# Editing a minibinder against acetoacetate decarboxylase

The target is a Pseudomonas protein identified as acetoacetate decarboxylase (ADC), possibly a single domain of it. Its binding site consists mostly of strands and loops, with exposed nonpolar side chains lying beside charged ones.

Target sequence: MSTSGDESSGPDTLAAPGPPVDDVPPSGQVPASILLNGGQTRIPRWPIYADSPGKVDRLLVYWRRGTTTDTVYDQNKQGPILETEFVIPLPASLWAGDGVAYLSYKVIPIAPPGNGFTTNDTVLYIDHSVVPLPELLGVSFLYTTLMNYLNCGTLPPIWDGVFIKIPYQGFREGDECVLTWRAYTSLTPAPQNYIDGTEGVFTHQLSRAEAENPEGFIMPPIPFATYIEPLLFGCGSAQYKIRRRPGGFIGESELRWVKVDRYLPGTAEPCGP

Starting minibinder, 72 residues: SPKEYFEKVIGASKRFIGSLREVGLNDIADKLDKKVKKLEKEGKLPDKKVISEFFKAREIHDKKVEEIIKEQ

Predicted starting complex, target first:
Amino acid sequence: MSTSGDESSGPDTLAAPGPPVDDVPPSGQVPASILLNGGQTRIPRWPIYADSPGKVDRLLVYWRRGTTTDTVYDQNKQGPILETEFVIPLPASLWAGDGVAYLSYKVIPIAPPGNGFTTNDTVLYIDHSVVPLPELLGVSFLYTTLMNYLNCGTLPPIWDGVFIKIPYQGFREGDECVLTWRAYTSLTPAPQNYIDGTEGVFTHQLSRAEAENPEGFIMPPIPFATYIEPLLFGCGSAQYKIRRRPGGFIGESELRWVKVDRYLPGTAEPCGP
Amino acid sequence: SPKEYFEKVIGASKRFIGSLREVGLNDIADKLDKKVKKLEKEGKLPDKKVISEFFKAREIHDKKVEEIIKEQ
Repeated sequence: MSTSGDESSGPDTLAAPGPPVDDVPPSGQVPASILLNGGQTRIPRWPIYADSPGKVDRLLVYWRRGTTTDTVYDQNKQGPILETEFVIPLPASLWAGDGVAYLSYKVIPIAPPGNGFTTNDTVLYIDHSVVPLPELLGVSFLYTTLMNYLNCGTLPPIWDGVFIKIPYQGFREGDECVLTWRAYTSLTPAPQNYIDGTEGVFTHQLSRAEAENPEGFIMPPIPFATYIEPLLFGCGSAQYKIRRRPGGFIGESELRWVKVDRYLPGTAEPCGP
Repeated sequence: SPKEYFEKVIGASKRFIGSLREVGLNDIADKLDKKVKKLEKEGKLPDKKVISEFFKAREIHDKKVEEIIKEQ
């Protein structure tokens, strides 16, 4: 026994296909232009429509993210409907956050009253990695020499971790700093110099005090084991993104690097705990 | 100790010279390498002039590294 006339697309429904979204290919992969600027859907005039004066159809457009469904358009269409399609804007704010969106519409005959229909979903895949993020200020590395080195004379010692400061930029309570660290066998932080296994991704949620601090905030230190210990002479790099709910990433920093020299004087032996 | 400090300075200088060569700054590396080898043989620390040359070389080196990062 099939469920009647609701917004869900169950296995029993032979509902009309979901509406197209301009500039979105059939795959549903949403291009960067829509993520930046918003998009629009084109709803074809339905087969049995308000074709004369006095008739009225109601058009509703639904936008679903996860379990939340929003009505993004709700208008009565007075007959005679002369348009062969309706262009409905989907503002940029609807596309916030990575994931999947489901777009559908419903038509309800109002005058005369009748049975309506609801379409299947158009499935839209939202991935903001295709959008360049605004550039944020790069990190500062604490306790370095004037020449940007951490070495065996560094205090606190480098086996306490690498201490990284994010400069003040008007962040908010609850923002997440997602910092990526890598170590390299040379003073040039290039992919060919990367030390395998030293990439770390460190997440820190800002308190109000941290977000409002005019001096910025300090990340938990990069742990010595795994991330610094393999690095005898070379550098570490740090780059972060800021994630803000509900919209996802709001910026990505320039890459900064710090030089590291763990050789003890007169030996090939490293300093350590 | 003065010996440990001397060895630290010489070692760090040699490693930096290697980094100059890695980014293609071979003329600067050659000039500094000659000076470091002489200081090491004589057991002497660099004077103000040699220190200034190393600072200038590090500025050039770090700018070259920044250019390499931006090209990636």

The binder's helix 1 faces target Phe233, Asp261, Tyr263 and Pro265. Helix 3 runs across target Met147, Trp257 and Lys259, and each of these helices meets the target loop from Ser186 to Pro189.

All binding outcomes are computed from predicted interface structures, with nothing measured. Each mutant is made from, and compared with, the best design so far, called the incumbent.

## 1. I68Q and I69V

Near the end of helix 3, Ile68 rests on target Thr188, and Ile69 lies against Pro189, Leu255 and Trp257. With glutamine and valine in their places, the mutant is a far poorer predicted binder. It has no reliably modelled pose. Losing nonpolar surface is a plausible cause, though the edits cannot be judged separately.

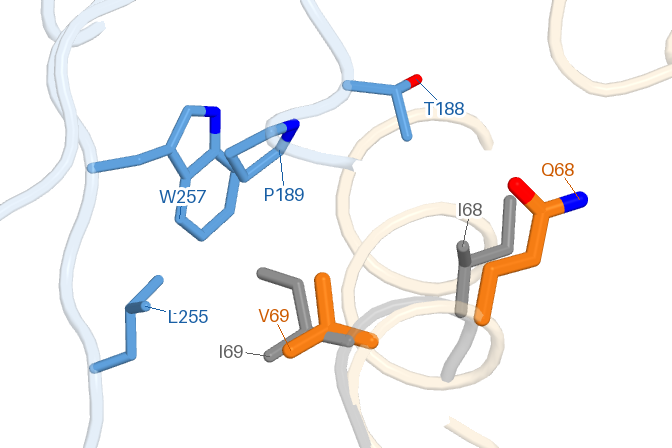
I68Q and I69V overlaid on the incumbent's pose, with old side chains gray, new ones orange, and target Thr188, Pro189, Leu255 and Trp257 blue. Dashes in these pictures mark polar contacts in a single prediction; the text counts only contacts that most of the models share.

## 2. A12N

Ala12, in helix 1, only grazes target Asp261. Asparagine here is predicted to impair binding severely, and the binder's placement becomes uncertain. The larger side chain may fit badly, and asparagine also favors helices less than alanine does.

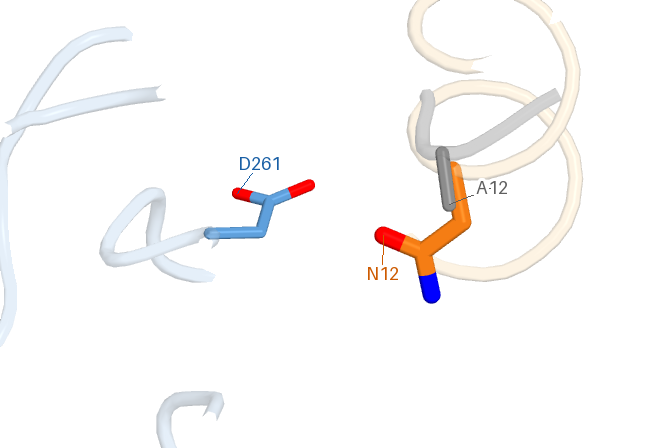
A12N overlaid on the incumbent's pose beside target Asp261.

## 3. E7L

Leucine replaces Glu7, a helix 1 residue that touches target Gly266. The mutant is a better predicted binder and becomes the incumbent. Leu7 keeps that contact and also reaches target Pro265. Covering the nonpolar proline ring probably accounts for the gain.

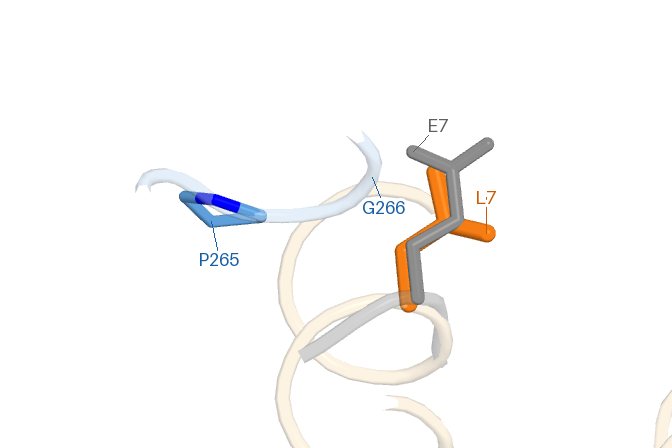
E7L beside target Pro265 and Gly266.

## 4. S19Y

Farther along helix 1, Ser19 sits against target Leu187. Tyrosine is predicted to impair binding, so serine stays. Tyr19 reaches target Phe233 as well as Leu187, and binder Lys8 picks up Gly266. However, binder Glu4 leaves Pro265, and Leu7 leaves Pro265 and Gly266. The bulky ring may shift the helix, gaining locally at the expense of distant contacts.

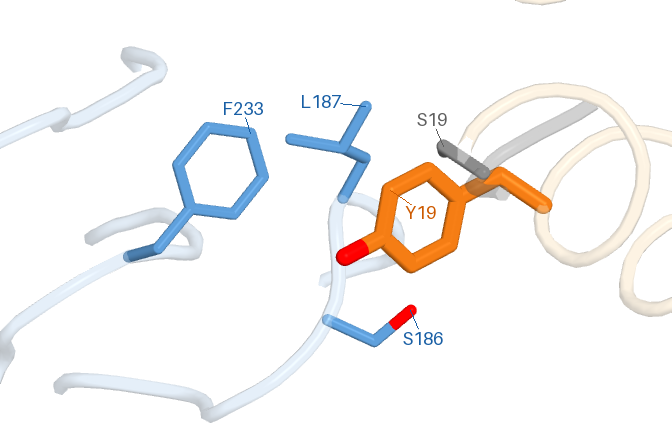
S19Y with target Ser186, Leu187 and Phe233.

## 5. S19M and D62S

Ser19, next to target Leu187, becomes methionine. Asp62 of helix 3, which touches target Trp257 and forms a salt bridge with Lys259, becomes serine. The result is a much poorer predicted binder, with no dependable pose. Serine cannot supply the charge that pairs with Lys259, and methionine may crowd helix 1; either could be responsible.

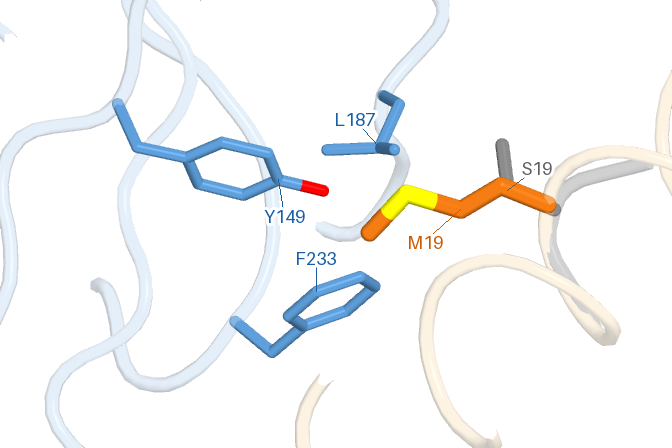
S19M overlaid on the incumbent's pose near target Tyr149, Leu187 and Phe233.

## 6. A12F

Phenylalanine puts a large ring in place of Ala12, which lies just within reach of target Asp261. This edit is predicted to impair binding. Phe12 meets target Tyr149, but binder Arg58 loses its hydrogen bond to that tyrosine. The new contact seems to disturb a more useful one.

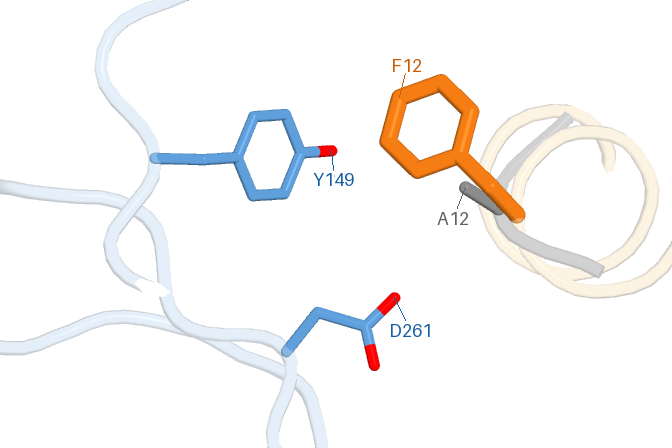
A12F with target Tyr149 and Asp261.

## 7. R15W and D62V

Arg15 of helix 1 lies against target Phe233 and Tyr263 and forms a salt bridge with Asp261. Binder Asp62 contacts Trp257 and pairs with Lys259. Substituting tryptophan and valine gives a far poorer predicted binder that cannot be placed with confidence. Neither new side chain can form a salt bridge, which probably leaves the target's charges without partners, although each edit's share is unknown.

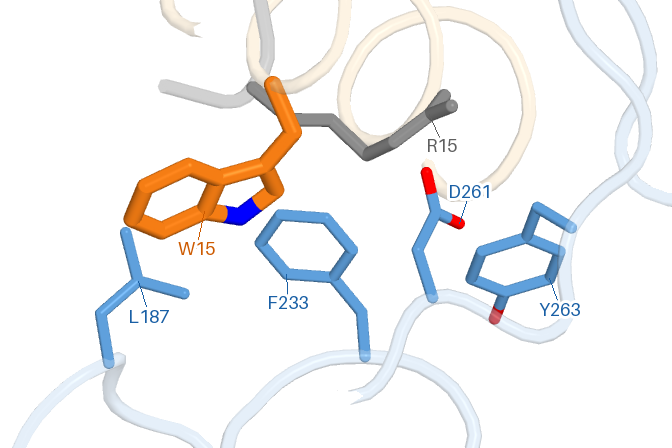
R15W among target Leu187, Phe233, Asp261 and Tyr263.

## 8. S19G and R58Y

Glycine replaces Ser19 beside target Leu187, and tyrosine replaces Arg58 in helix 3. That arginine touches target Met147 and Tyr149, hydrogen bonds to the latter, and sits near the positive charge of Lys259. Together the edits are predicted to improve binding, and both pass into the new incumbent.

Tyr58 preserves the arginine's contacts, hydrogen bond included, and also lies against Lys259. Gly19 only brushes Leu187. Relief of charge repulsion is a reasonable explanation, but glycine may contribute too, since neither edit is tested alone.

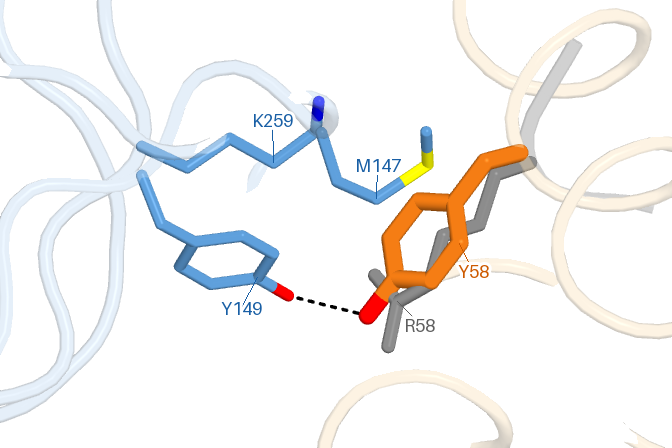
R58Y with target Met147, Tyr149 and Lys259.

## 9. E4L

Glu4, near the start of helix 1, leans on target Pro265. Leucine leaves predicted binding essentially unchanged, and the incumbent stands. Leu4 touches the same proline, suggesting that this edge contact depends little on charge.

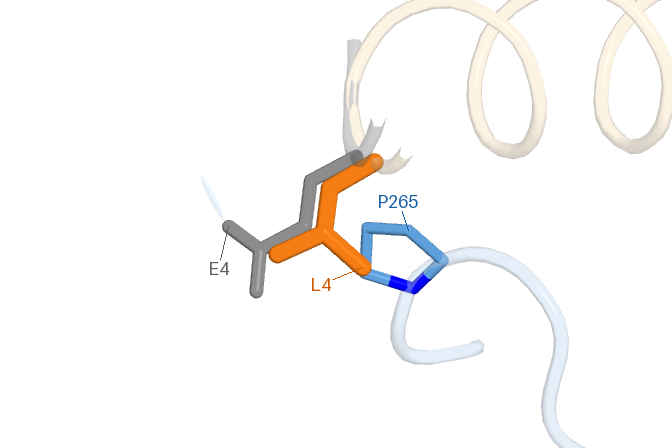
E4L beside target Pro265.

## 10. E4D and Q72M

This mutant shortens Glu4, against target Pro265, to aspartate. It also puts methionine at the terminal Gln72, which skims target Pro189, Ala190 and Pro191. It is a comparable predicted binder, and neither edit is kept. Asp4 still meets Pro265, while Met72 settles on Ala190. A contact at the chain's end may be too mobile to add much.

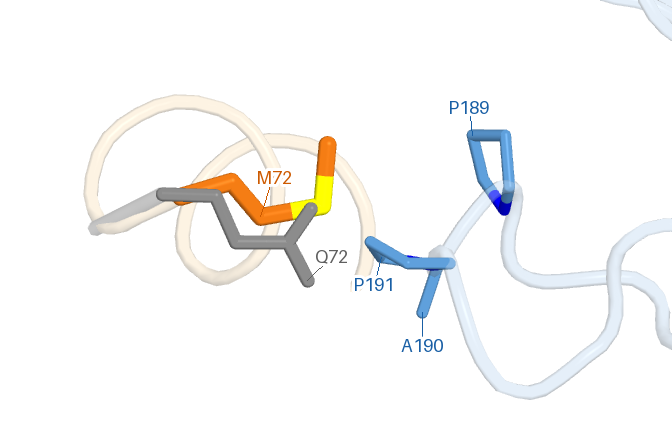
Q72M near target Pro189, Ala190 and Pro191.

## 11. A12R

Arginine brings a positive charge to the position of Ala12, at the fringe of target Asp261. The mutant is a poorer predicted binder. Arg12 makes only glancing contact with target Asn151 and Asp261 and forms no salt bridge. With polar, aromatic and charged replacements all falling short, this position appears to suit a small residue.

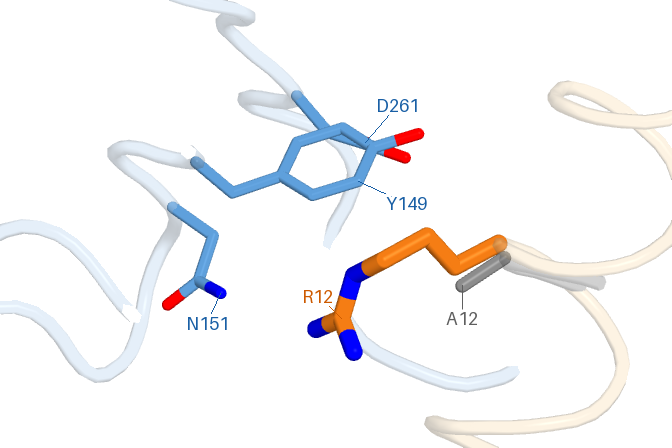
A12R with target Tyr149, Asn151 and Asp261.

## 12. L7E and F55K

Leu7, against target Pro265 and Gly266, reverts to glutamate, while Phe55 of helix 3, against target Met147, becomes lysine. Predicted binding stays about level, so the incumbent remains. Lys55 still touches Met147, and Glu7 now reaches Pro265 as well as Gly266. Reaching the proline may therefore matter more than having leucine there, although the two edits could also offset each other.

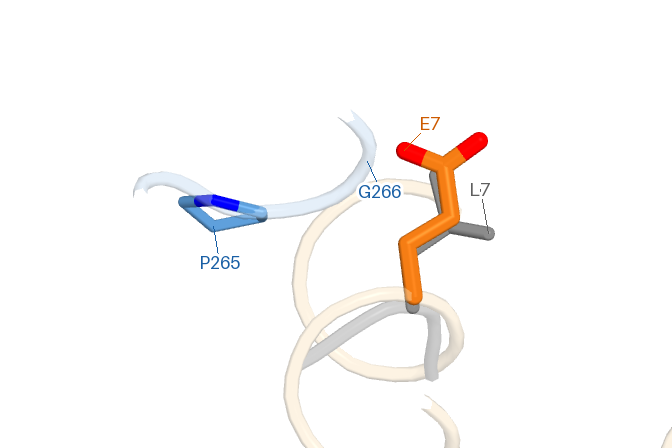
L7E beside target Pro265 and Gly266.

## 13. L7F and R15Y

Aromatic rings replace Leu7, on target Pro265 and Gly266, and Arg15, which contacts target Phe233, Tyr263 and Asp261. The pair is predicted to impair binding. Phe7 finds no consistent partner, and Tyr15 keeps the aromatic neighbors but lacks the salt bridge.

Elsewhere, binder Glu22 gains hydrogen bonds to target Thr188 and Asn193, while binder Glu4, Val65 and Glu66 lose Pro265, Thr188 and Trp257, respectively. The binder seems to shift as a whole, and either edit could cause that.

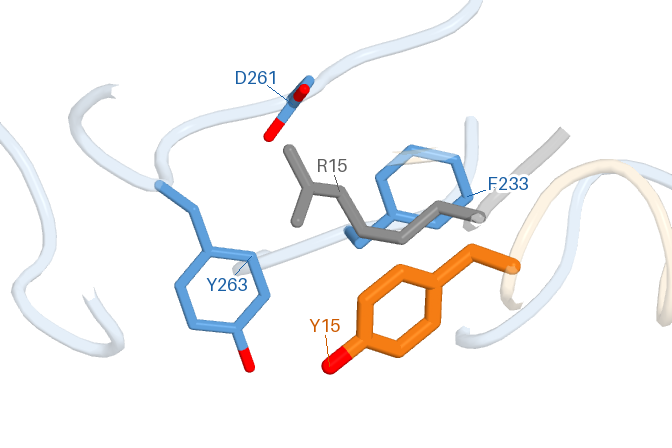
R15Y with target Phe233, Asp261 and Tyr263.

## 14. R15E and I69E

Glutamate replaces both Arg15, the partner of target Asp261, and Ile69, which covers target Pro189, Leu255 and Trp257. These edits are predicted to impair binding greatly, and no trustworthy pose emerges. Each has a likely cost: Glu15 would face another negative charge, and Glu69 would bring a charge onto a nonpolar patch.

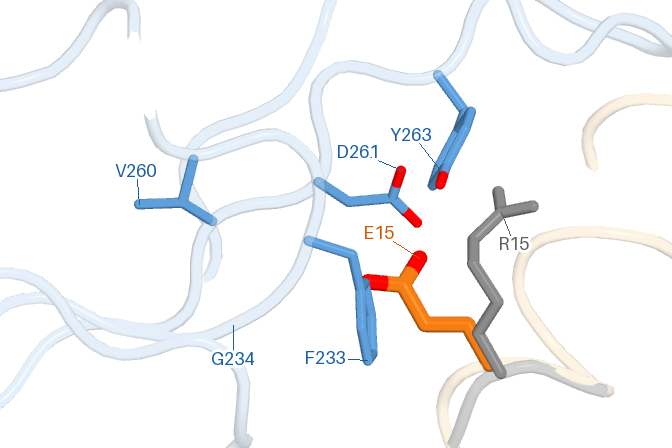
R15E overlaid on the incumbent's pose near target Phe233, Asp261 and Tyr263.

## 15. F16W

Phe16 of helix 1 makes only light contact with target Tyr149, Leu187 and Phe233. Enlarging it to tryptophan yields a much poorer predicted binder. Trp16 presses against target Met147, Tyr149 and Phe233, but binder Tyr58 loses its packing and hydrogen bond with Tyr149, and Glu4 leaves Pro265. As with A12F, added bulk appears to separate position 58 from its partner.

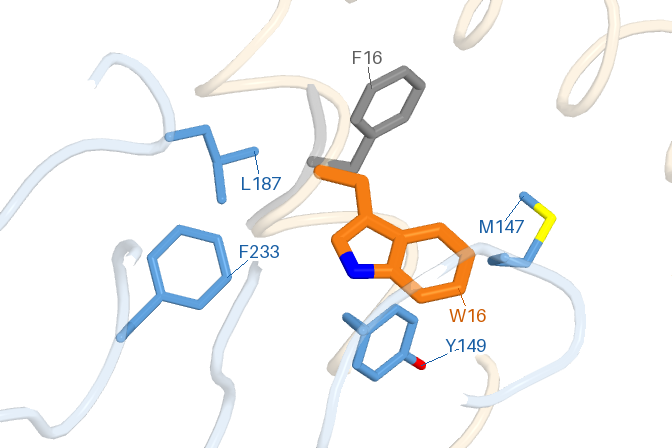
F16W among target Met147, Tyr149, Leu187 and Phe233.

## 16. R15K

Lysine conserves the charge of Arg15, which pairs with target Asp261 and lies along Phe233 and Tyr263. The edit is predicted to impair binding. Lys15 retains the salt bridge and Phe233 but loses Tyr263, and binder Leu7 slips off Pro265. Charge alone seems insufficient; arginine's longer reach and flat guanidinium group probably suit these aromatic neighbors better.

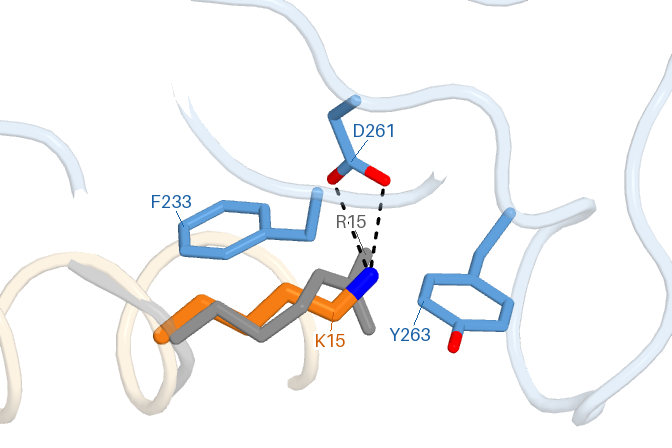
R15K with target Phe233, Asp261 and Tyr263.

## 17. I68L

Ile68, resting on target Thr188, becomes its isomer leucine. Predicted binding hardly changes, and isoleucine is retained. Leu68 touches Thr188 only faintly, so a close fit here may be dispensable.

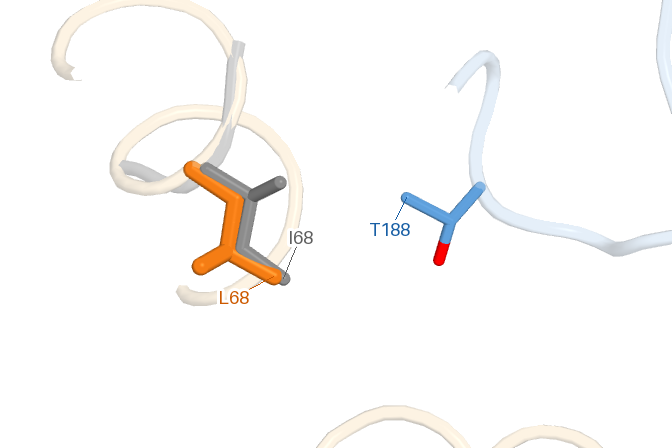
I68L beside target Thr188.

## The final design and what the target wants

The best design is mutant 8, which carries E7L, S19G and R58Y. It is a far better predicted binder than the starting design, and its interface is modelled with confidence.

Final sequence: SPKEYFLKVIGASKRFIGGLREVGLNDIADKLDKKVKKLEKEGKLPDKKVISEFFKAYEIHDKKVEEIIKEQ

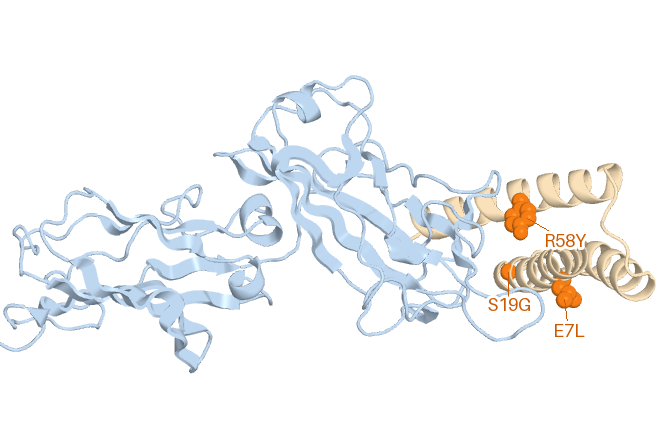
The whole final complex, with the target pale blue, the binder pale orange, and side chains that differ from the start as orange spheres.

On helix 1, the predictions favor arginine at position 15, where it pairs with target Asp261 while contacting Phe233 and Tyr263. They also favor a side chain at 7 that reaches target Pro265, as leucine does, along with alanine at 12, phenylalanine over tryptophan at 16, and a small residue at 19.

On helix 3, the favored design has a neutral, hydrogen-bonding tyrosine at 58 against target Tyr149 and Lys259, an acid at 62 to pair with Lys259, and isoleucine at 69 over Pro189, Leu255 and Trp257. These preferences are less certain because they come from paired edits. Binder positions 4, 55 and 72 appear tolerant of the replacements tried, and 68 accepts leucine.

The predictions argue against removing the salt bridges, placing charge on the nonpolar patch under binder position 69, or adding bulk at 12, 16 and 19. At those three positions, a larger ring gains nearby contacts while the binder loses established ones elsewhere.